Biochemist: The target is the ESCRT-II complex subunit VPS25 from Aureobasidium: MSTAEGESRAEWQNKDRTFAWIWWKSATEWAERIAKWVDETGQKGVVLTIYELRESEAVEKQEWVGMDEDMLRRCLEVLVKKGRAQVFGQQDGSGVKFF

The starting minibinder is: SERLRAAIQEQIDDVEALMRRLAPQHAEIERKVRSGEELERARQDFRRDMAGADLQARELREQLAAA

The predicted pose of the binder on its target:
Amino acid sequence: MSTAEGESRAEWQNKDRTFAWIWWKSATEWAERIAKWVDETGQKGVVLTIYELRESEAVEKQEWVGMDEDMLRRCLEVLVKKGRAQVFGQQDGSGVKFF
Amino acid sequence: SERLRAAIQEQIDDVEALMRRLAPQHAEIERKVRSGEELERARQDFRRDMAGADLQARELREQLAAA
């Protein structure tokens, strides 16, 4: 029933506002879990890559492994807006630094 | 000013750190690919990402020189 990505769409709402709110909450929750892992592994201030957060052997046991890249970028944007992360590099945004 | 130059230098350092991180990432990806098509795509992605980072570092160094 539940998924590793924490998708709230398992229970579809018939209103767009309800769906958007559930989705936003899930992105925030994933963002906090990723940031916590970065902190616990001592990687604040270290330049990481989108691949490392999604698919690297370092995250193979984490609940977000294999997360869709667009979804991961949405999660990171939550942190960027709070000044807790920065995404940089070429157009595809290859690097991520957490604070 | 010193603050502007330091900020630009920090961005250069970050981009160069990204470039250094992309090489071992690519090596890991090559160990995981299962076909020649996947391998060629991985090599194309690596070249694109490195070229993009390299271009950004060059642009930042031009900004630093002008500061």
């Amino acid at each position: 029933m539940s998924t590793a990505e924490g998708e709230s769409r398992a229970e579809w709402q018939n209103k767009d506002r309800t769906f958007a709110w559930i989705w936003w909450k899930s992105a925030t929750e994933w963002a906090e879990r990723i940031a916590k892992w970065v902190d616990e592994t001592g990687q604040k201030g270290v330049v990481l890559t989108i691949y490392e957060l999604r698919e690297s052997e370092a995250v193979e046991k984490q609940e977000w492994v294999g997360m869709d890249e667009d979804m991961l970028r949405r999660c990171l944007e939550v942190l960027v807006k709070k000044g807790r992360a920065q995404v940089f590099g070429q157009q595809d945004g290859s690097g991520v630094k957490f604070f | 000013s010193e603050r502007l130059r330091a900020a630009i230098q920090e961005q250069i350092d970050d981009v160069e750190a990204l470039m250094r991180r992309l090489a071992p990432q690519h090596a890991e990806i090559e160990r995981k690919v299962r076909s020649g098509e996947e391998l060629e795509r991985a090599r194309q992605d690596f070249r694109r990402d490195m070229a993009g980072a390299d271009l950004q570092a060059r642009e930042l160094r031009e900004q630093l020189a002008a500061a």

Structural biologist: All the structures and binding effects here are computed rather than measured, so they may be mistaken.

Biochemist: The binder's L18, in helix 1, rests against the target's V47, F88 and G95. Does L18Q hurt binding?

Structural biologist: Yes, predicted binding falls sharply, and the complex has no reliable pose. A polar amide probably suits that nonpolar patch poorly. Leucine stays.

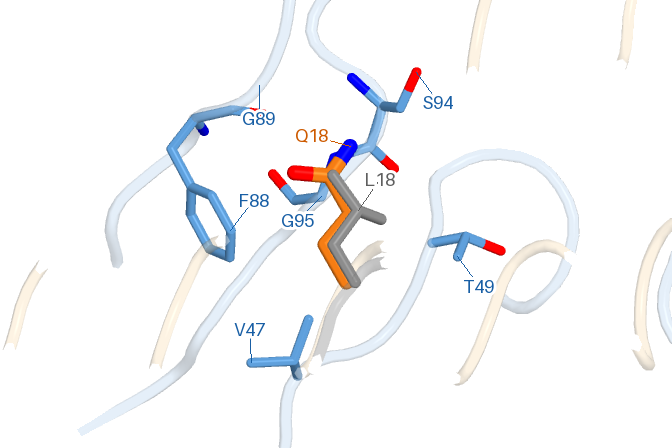
L18Q laid onto the earlier pose near target V47, F88 and G95, with the old side chain gray, the new one orange and the target blue. Dashes in these pictures mark polar contacts in a single prediction; the text goes by what most predictions agree on, which may be fewer bonds.

Biochemist: The binder's G52, in helix 2, only grazes target Q90. Tell me plainly whether G52D helps or harms.

Structural biologist: It is predicted to help, and becomes the running best. Aspartate also only grazes Q90, so the contacts don't explain the gain. Replacing a flexible glycine may steady the helix.

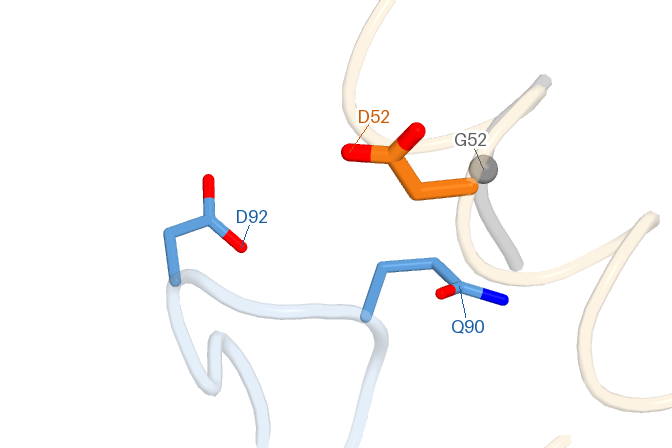
G52D beside target Q90 and D92.

Biochemist: Binder I29, in helix 1, lies against target Y51, while binder D49, in helix 2, brushes target D92. How would I29K/D49E change the interaction?

Structural biologist: It is expected to weaken it greatly, so neither is kept. K29 still meets Y51, and E49 has no lasting contact. Lysine may cover the ring less well than isoleucine, but either mutation could be responsible.

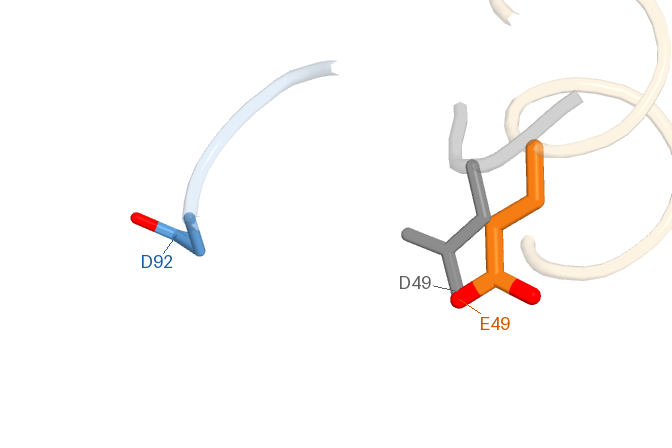
D49E beside target D92.

Biochemist: In helix 1, binder E10 and D14 form salt bridges with target K97, and D14 also nestles against V47 and F88. Consider E10D/D14P. Does it raise, lower or preserve binding?

Structural biologist: It lowers predicted binding drastically, leaving no dependable pose, and is dropped. Proline removes a charge and tends to break helices, while the shorter D10 may struggle to reach K97. Their effects can't be separated.

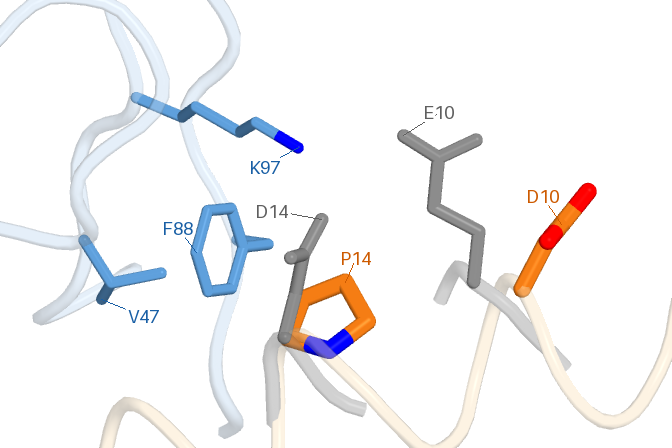
E10D/D14P near target V47, F88 and K97.

Biochemist: Binder Q25, in helix 1, hydrogen-bonds to target T49 and sits against T49 and Y51. Quick question: does Q25N make it bind better?

Structural biologist: Yes, modelled binding goes up, and N25 joins D52 in the running best. It keeps the T49 hydrogen bond and lies against target Y51 and E52, although binder R21 loses contact with T49. The shorter amide seems to fit this polar spot more neatly.

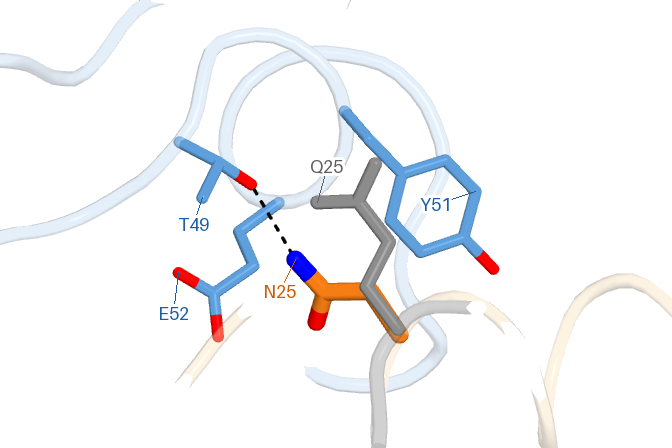
Q25N among target T49, Y51 and E52.

Biochemist: Binder L18 now contacts target F88, G93 and G95, and binder R31, in helix 1, forms a salt bridge with target E57. Does L18R/R31Y hurt binding?

Structural biologist: Yes, severely in the prediction, and it is discarded. No convincing pose emerges. A charge against F88 is a plausible cause, given L18Q, but removing R31's salt bridge could contribute.

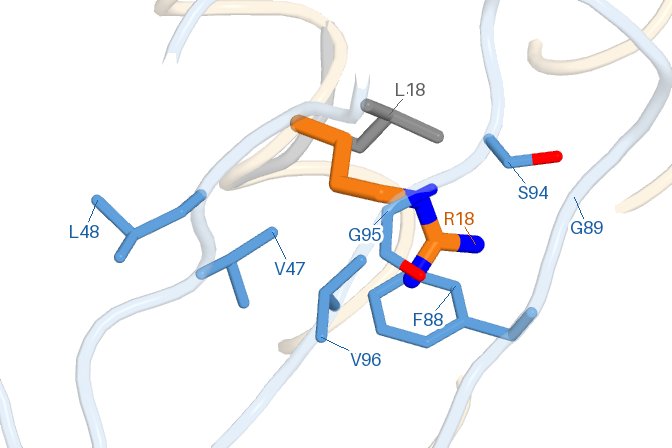
L18R laid onto the earlier pose near target V47, F88 and G95.

Biochemist: Binder E40, in helix 2, has no stable contact with the target. Does E40R help or harm?

Structural biologist: Neither, really, by the prediction, so the running best stands. Arginine makes no stable contact either, which is presumably why the charge reversal is tolerated.

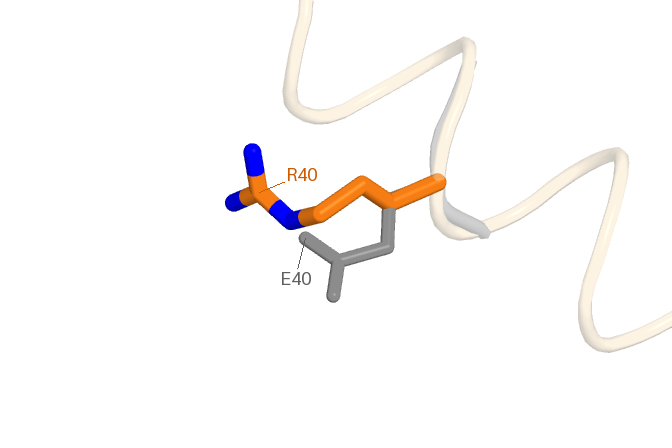
E40R, with no target residue close enough to draw.

Biochemist: Binder L18 sits on target F88, G93 and G95, and binder R48, in helix 2, forms a salt bridge with target D92. How would L18Y/R48F change the interaction?

Structural biologist: It would weaken it, the prediction says, so both are set aside. Y18 fits against target T49, F88, S94 and G95, but F48 loses the salt bridge, and binder D49 leaves G93. Tyrosine may suit the patch better than glutamine or arginine, though its own cost is unknown.

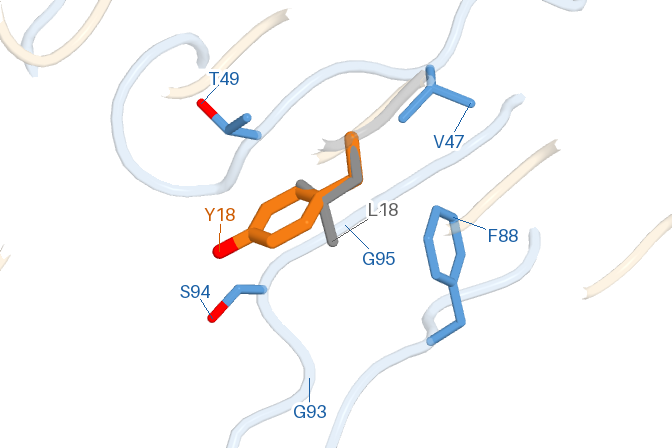
L18Y among target T49, F88, S94 and G95.

Biochemist: Binder E28, in helix 1, hydrogen-bonds to target Y51, S56 and the E57 backbone. It also lies against Y51 and E57, despite sharing E57's charge. Does E28H raise, lower or preserve binding?

Structural biologist: It lowers computed binding steeply and isn't kept. Histidine retains only the Y51 hydrogen bond. Elsewhere some contacts form, but binder K32 loses its bond to Y51 and binder R48 its bridge to D92. The ring probably can't reach the backbone as glutamate does.

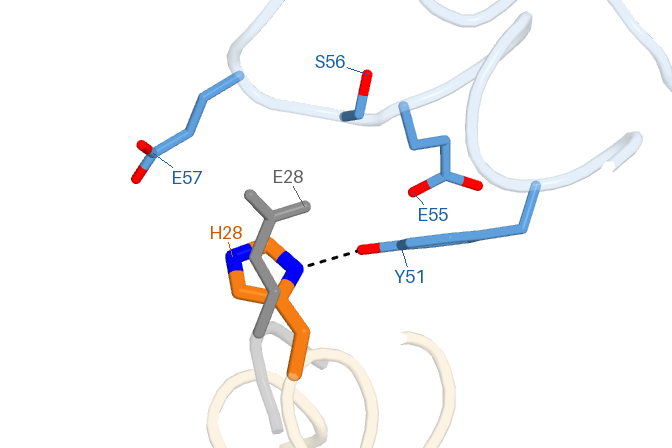
E28H near target Y51, S56 and E57.

Biochemist: With binder E28 back against target Y51, S56 and E57, does E28Q improve binding?

Structural biologist: No, it is predicted to bind worse, though the loss is smaller than with histidine. Glutamine still meets Y51 and E57 and bonds to Y51, but drops the bonds to S56 and the E57 backbone. Those apparently outweigh any charge repulsion, so glutamate stays.

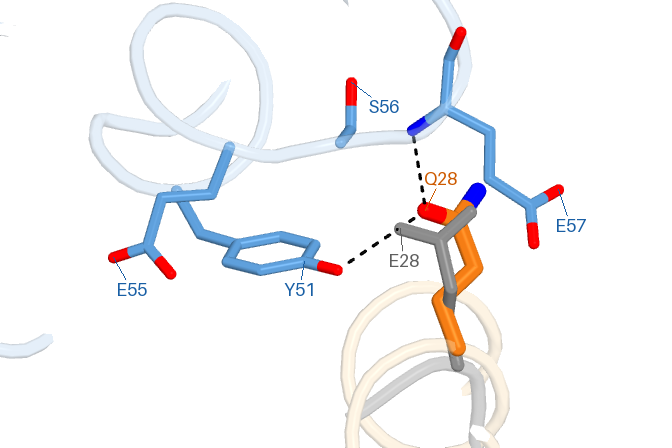
E28Q near target Y51, S56 and E57.

Biochemist: In helix 2, binder D49 rests on target G93, and binder Q56 skims G89. Does D49M/Q56N hurt binding?

Structural biologist: No, it is predicted to help, and both enter the running best. M49 lies across target D92 and G93, while N56 still only skims G89. Binder V15 now reaches F88, L18 reaches S94, and N25 hydrogen-bonds to target E52. Methionine may cover the loop without putting an acid beside D92, but neither mutation can take sole credit.

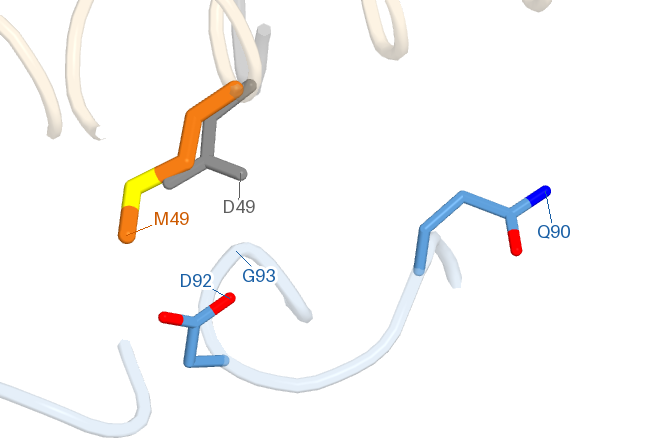
D49M beside target Q90, D92 and G93.

Biochemist: Binder N25 hydrogen-bonds to target T49 and E52 and contacts Y51, while binder R31 now just brushes E57. Does N25H/R31Q help or harm?

Structural biologist: It does great harm in the prediction and is dropped. H25 keeps those bonds, Q31 has no lasting contact, and binder V15 leaves F88, while L18 and R21 gain contacts. That hardly explains so large a loss, and either mutation could be behind it.

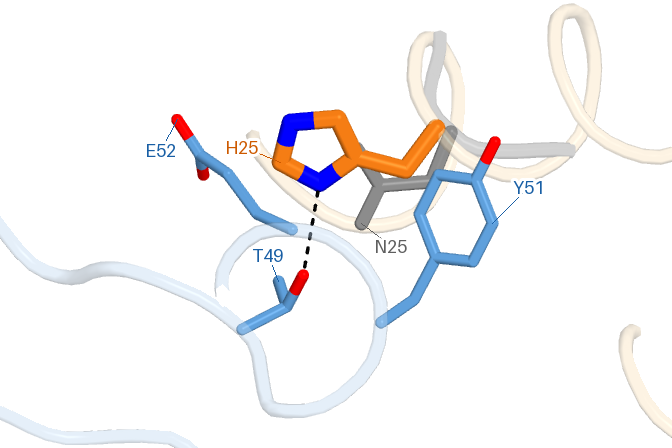
N25H among target T49, Y51 and E52.

Biochemist: Binder D14 tucks against target V47 and F88 and pairs with K97. How would D14H change the interaction?

Structural biologist: It is expected to weaken it drastically, with no trustworthy pose remaining. Histidine is bulkier and lacks the negative charge, so this site probably needs a small acid. D14 stays.

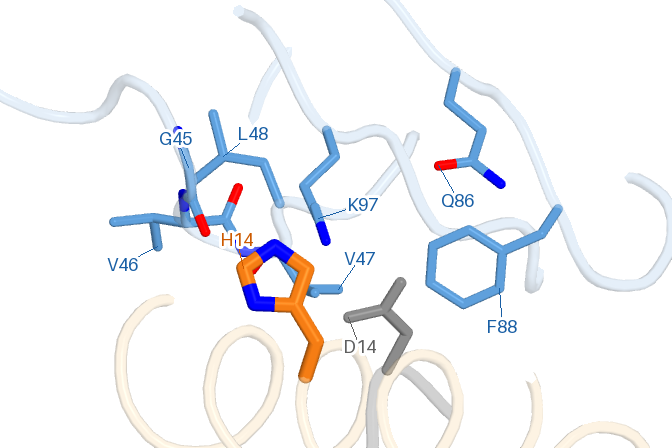
D14H laid onto the earlier pose near target V47, F88 and K97.

Biochemist: Binder E28 bonds to target Y51 and the E57 backbone, close to E57's negative charge. Does E28R raise, lower or preserve binding?

Structural biologist: It lowers predicted binding sharply and is discarded. Arginine only grazes Y51 and never pairs with E57. Binder N25 also loses its bond to target E52, and binder K32 its bond to the E55 backbone. The site seems to need a hydrogen-bond acceptor more than an opposite charge.

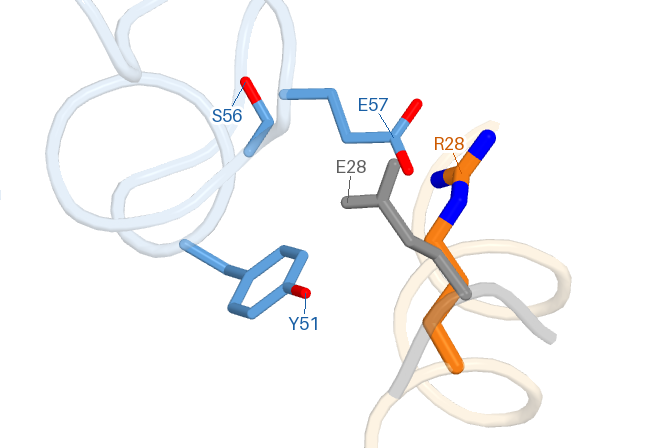
E28R near target Y51, S56 and E57.

Biochemist: Binder A23, in helix 1, makes no lasting target contact. Does A23K make it bind better?

Structural biologist: No, predicted binding stays about the same, and alanine remains. Lysine finds no partner either, so this position probably lies outside the interface.

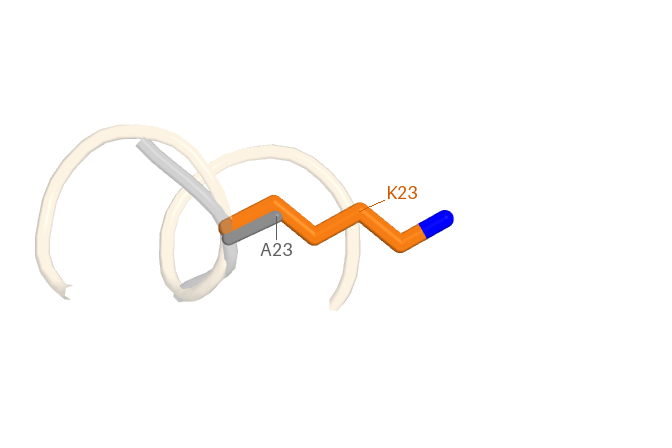
A23K, with no target residue close enough to draw.

Biochemist: Binder L22, in helix 1, lightly touches target T49 and G93, while binder E28 holds Y51 and the E57 backbone. Does L22M/E28D hurt binding?

Structural biologist: Yes, the computed loss is large, and neither is kept. M22 brushes only G93. D28 still bonds to Y51 and stays near E57's charge but misses its backbone, and binder N25 loses its bond to E52. Aspartate is probably too short, though methionine may share the blame.

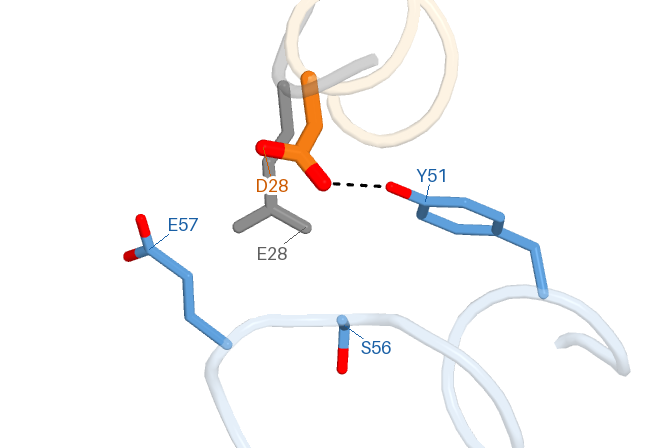
E28D near target Y51, S56 and E57.

Biochemist: Binder L22 again just skims target T49 and G93. Tell me plainly whether L22V helps or harms.

Structural biologist: It harms predicted binding greatly, so leucine stays. Valine grazes only T49, binder L18 gains contact with V47, and N25 loses its bond to target E52. These small shifts don't fully explain it. Leucine may brace its neighbours, and valine is less comfortable in a helix.

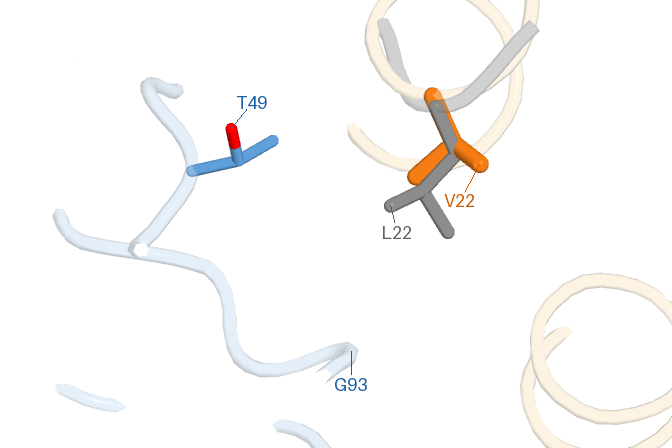
L22V near target T49 and G93.

Biochemist: Which design comes out best overall?

Structural biologist: The one carrying Q25N/D49M/G52D/Q56N, which has a confidently modelled interface and is predicted to bind far better than the start: SERLRAAIQEQIDDVEALMRRLAPNHAEIERKVRSGEELERARQDFRRMMADADLNARELREQLAAA

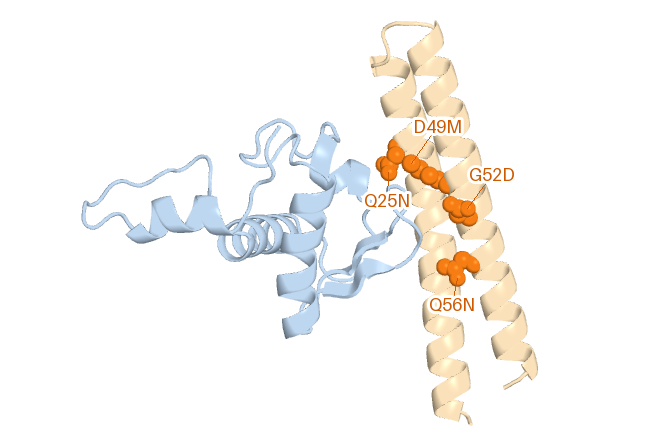
The final complex, with the target pale blue, the binder pale orange and side chains that differ from the start as orange spheres.

Biochemist: What does this target want from a binder?

Structural biologist: The predictions favor an interface carried mainly by helix 1. They favor acids at binder positions 10 and 14 facing target K97, particularly aspartate at 14, and leucine at 18 against F88, flanked by the nonpolar V15 and A17. Binder R21 pairs with target E52, and a compact asparagine at 25 bonds to T49 and E52. Position 28 wants glutamate, with the reach to bond both Y51 and the E57 backbone, while binder I29 and K32 also hold Y51.

On helix 2, the favored design has R48 paired with target D92, M49 over D92 and G93, and D52 against Q90. Binder positions 23 and 40 look tolerant of change. The predictions argue against polar or charged replacements at 18, histidine or proline at 14, any of the tested substitutes at 28, and valine at 22, however light that leucine's contact looks.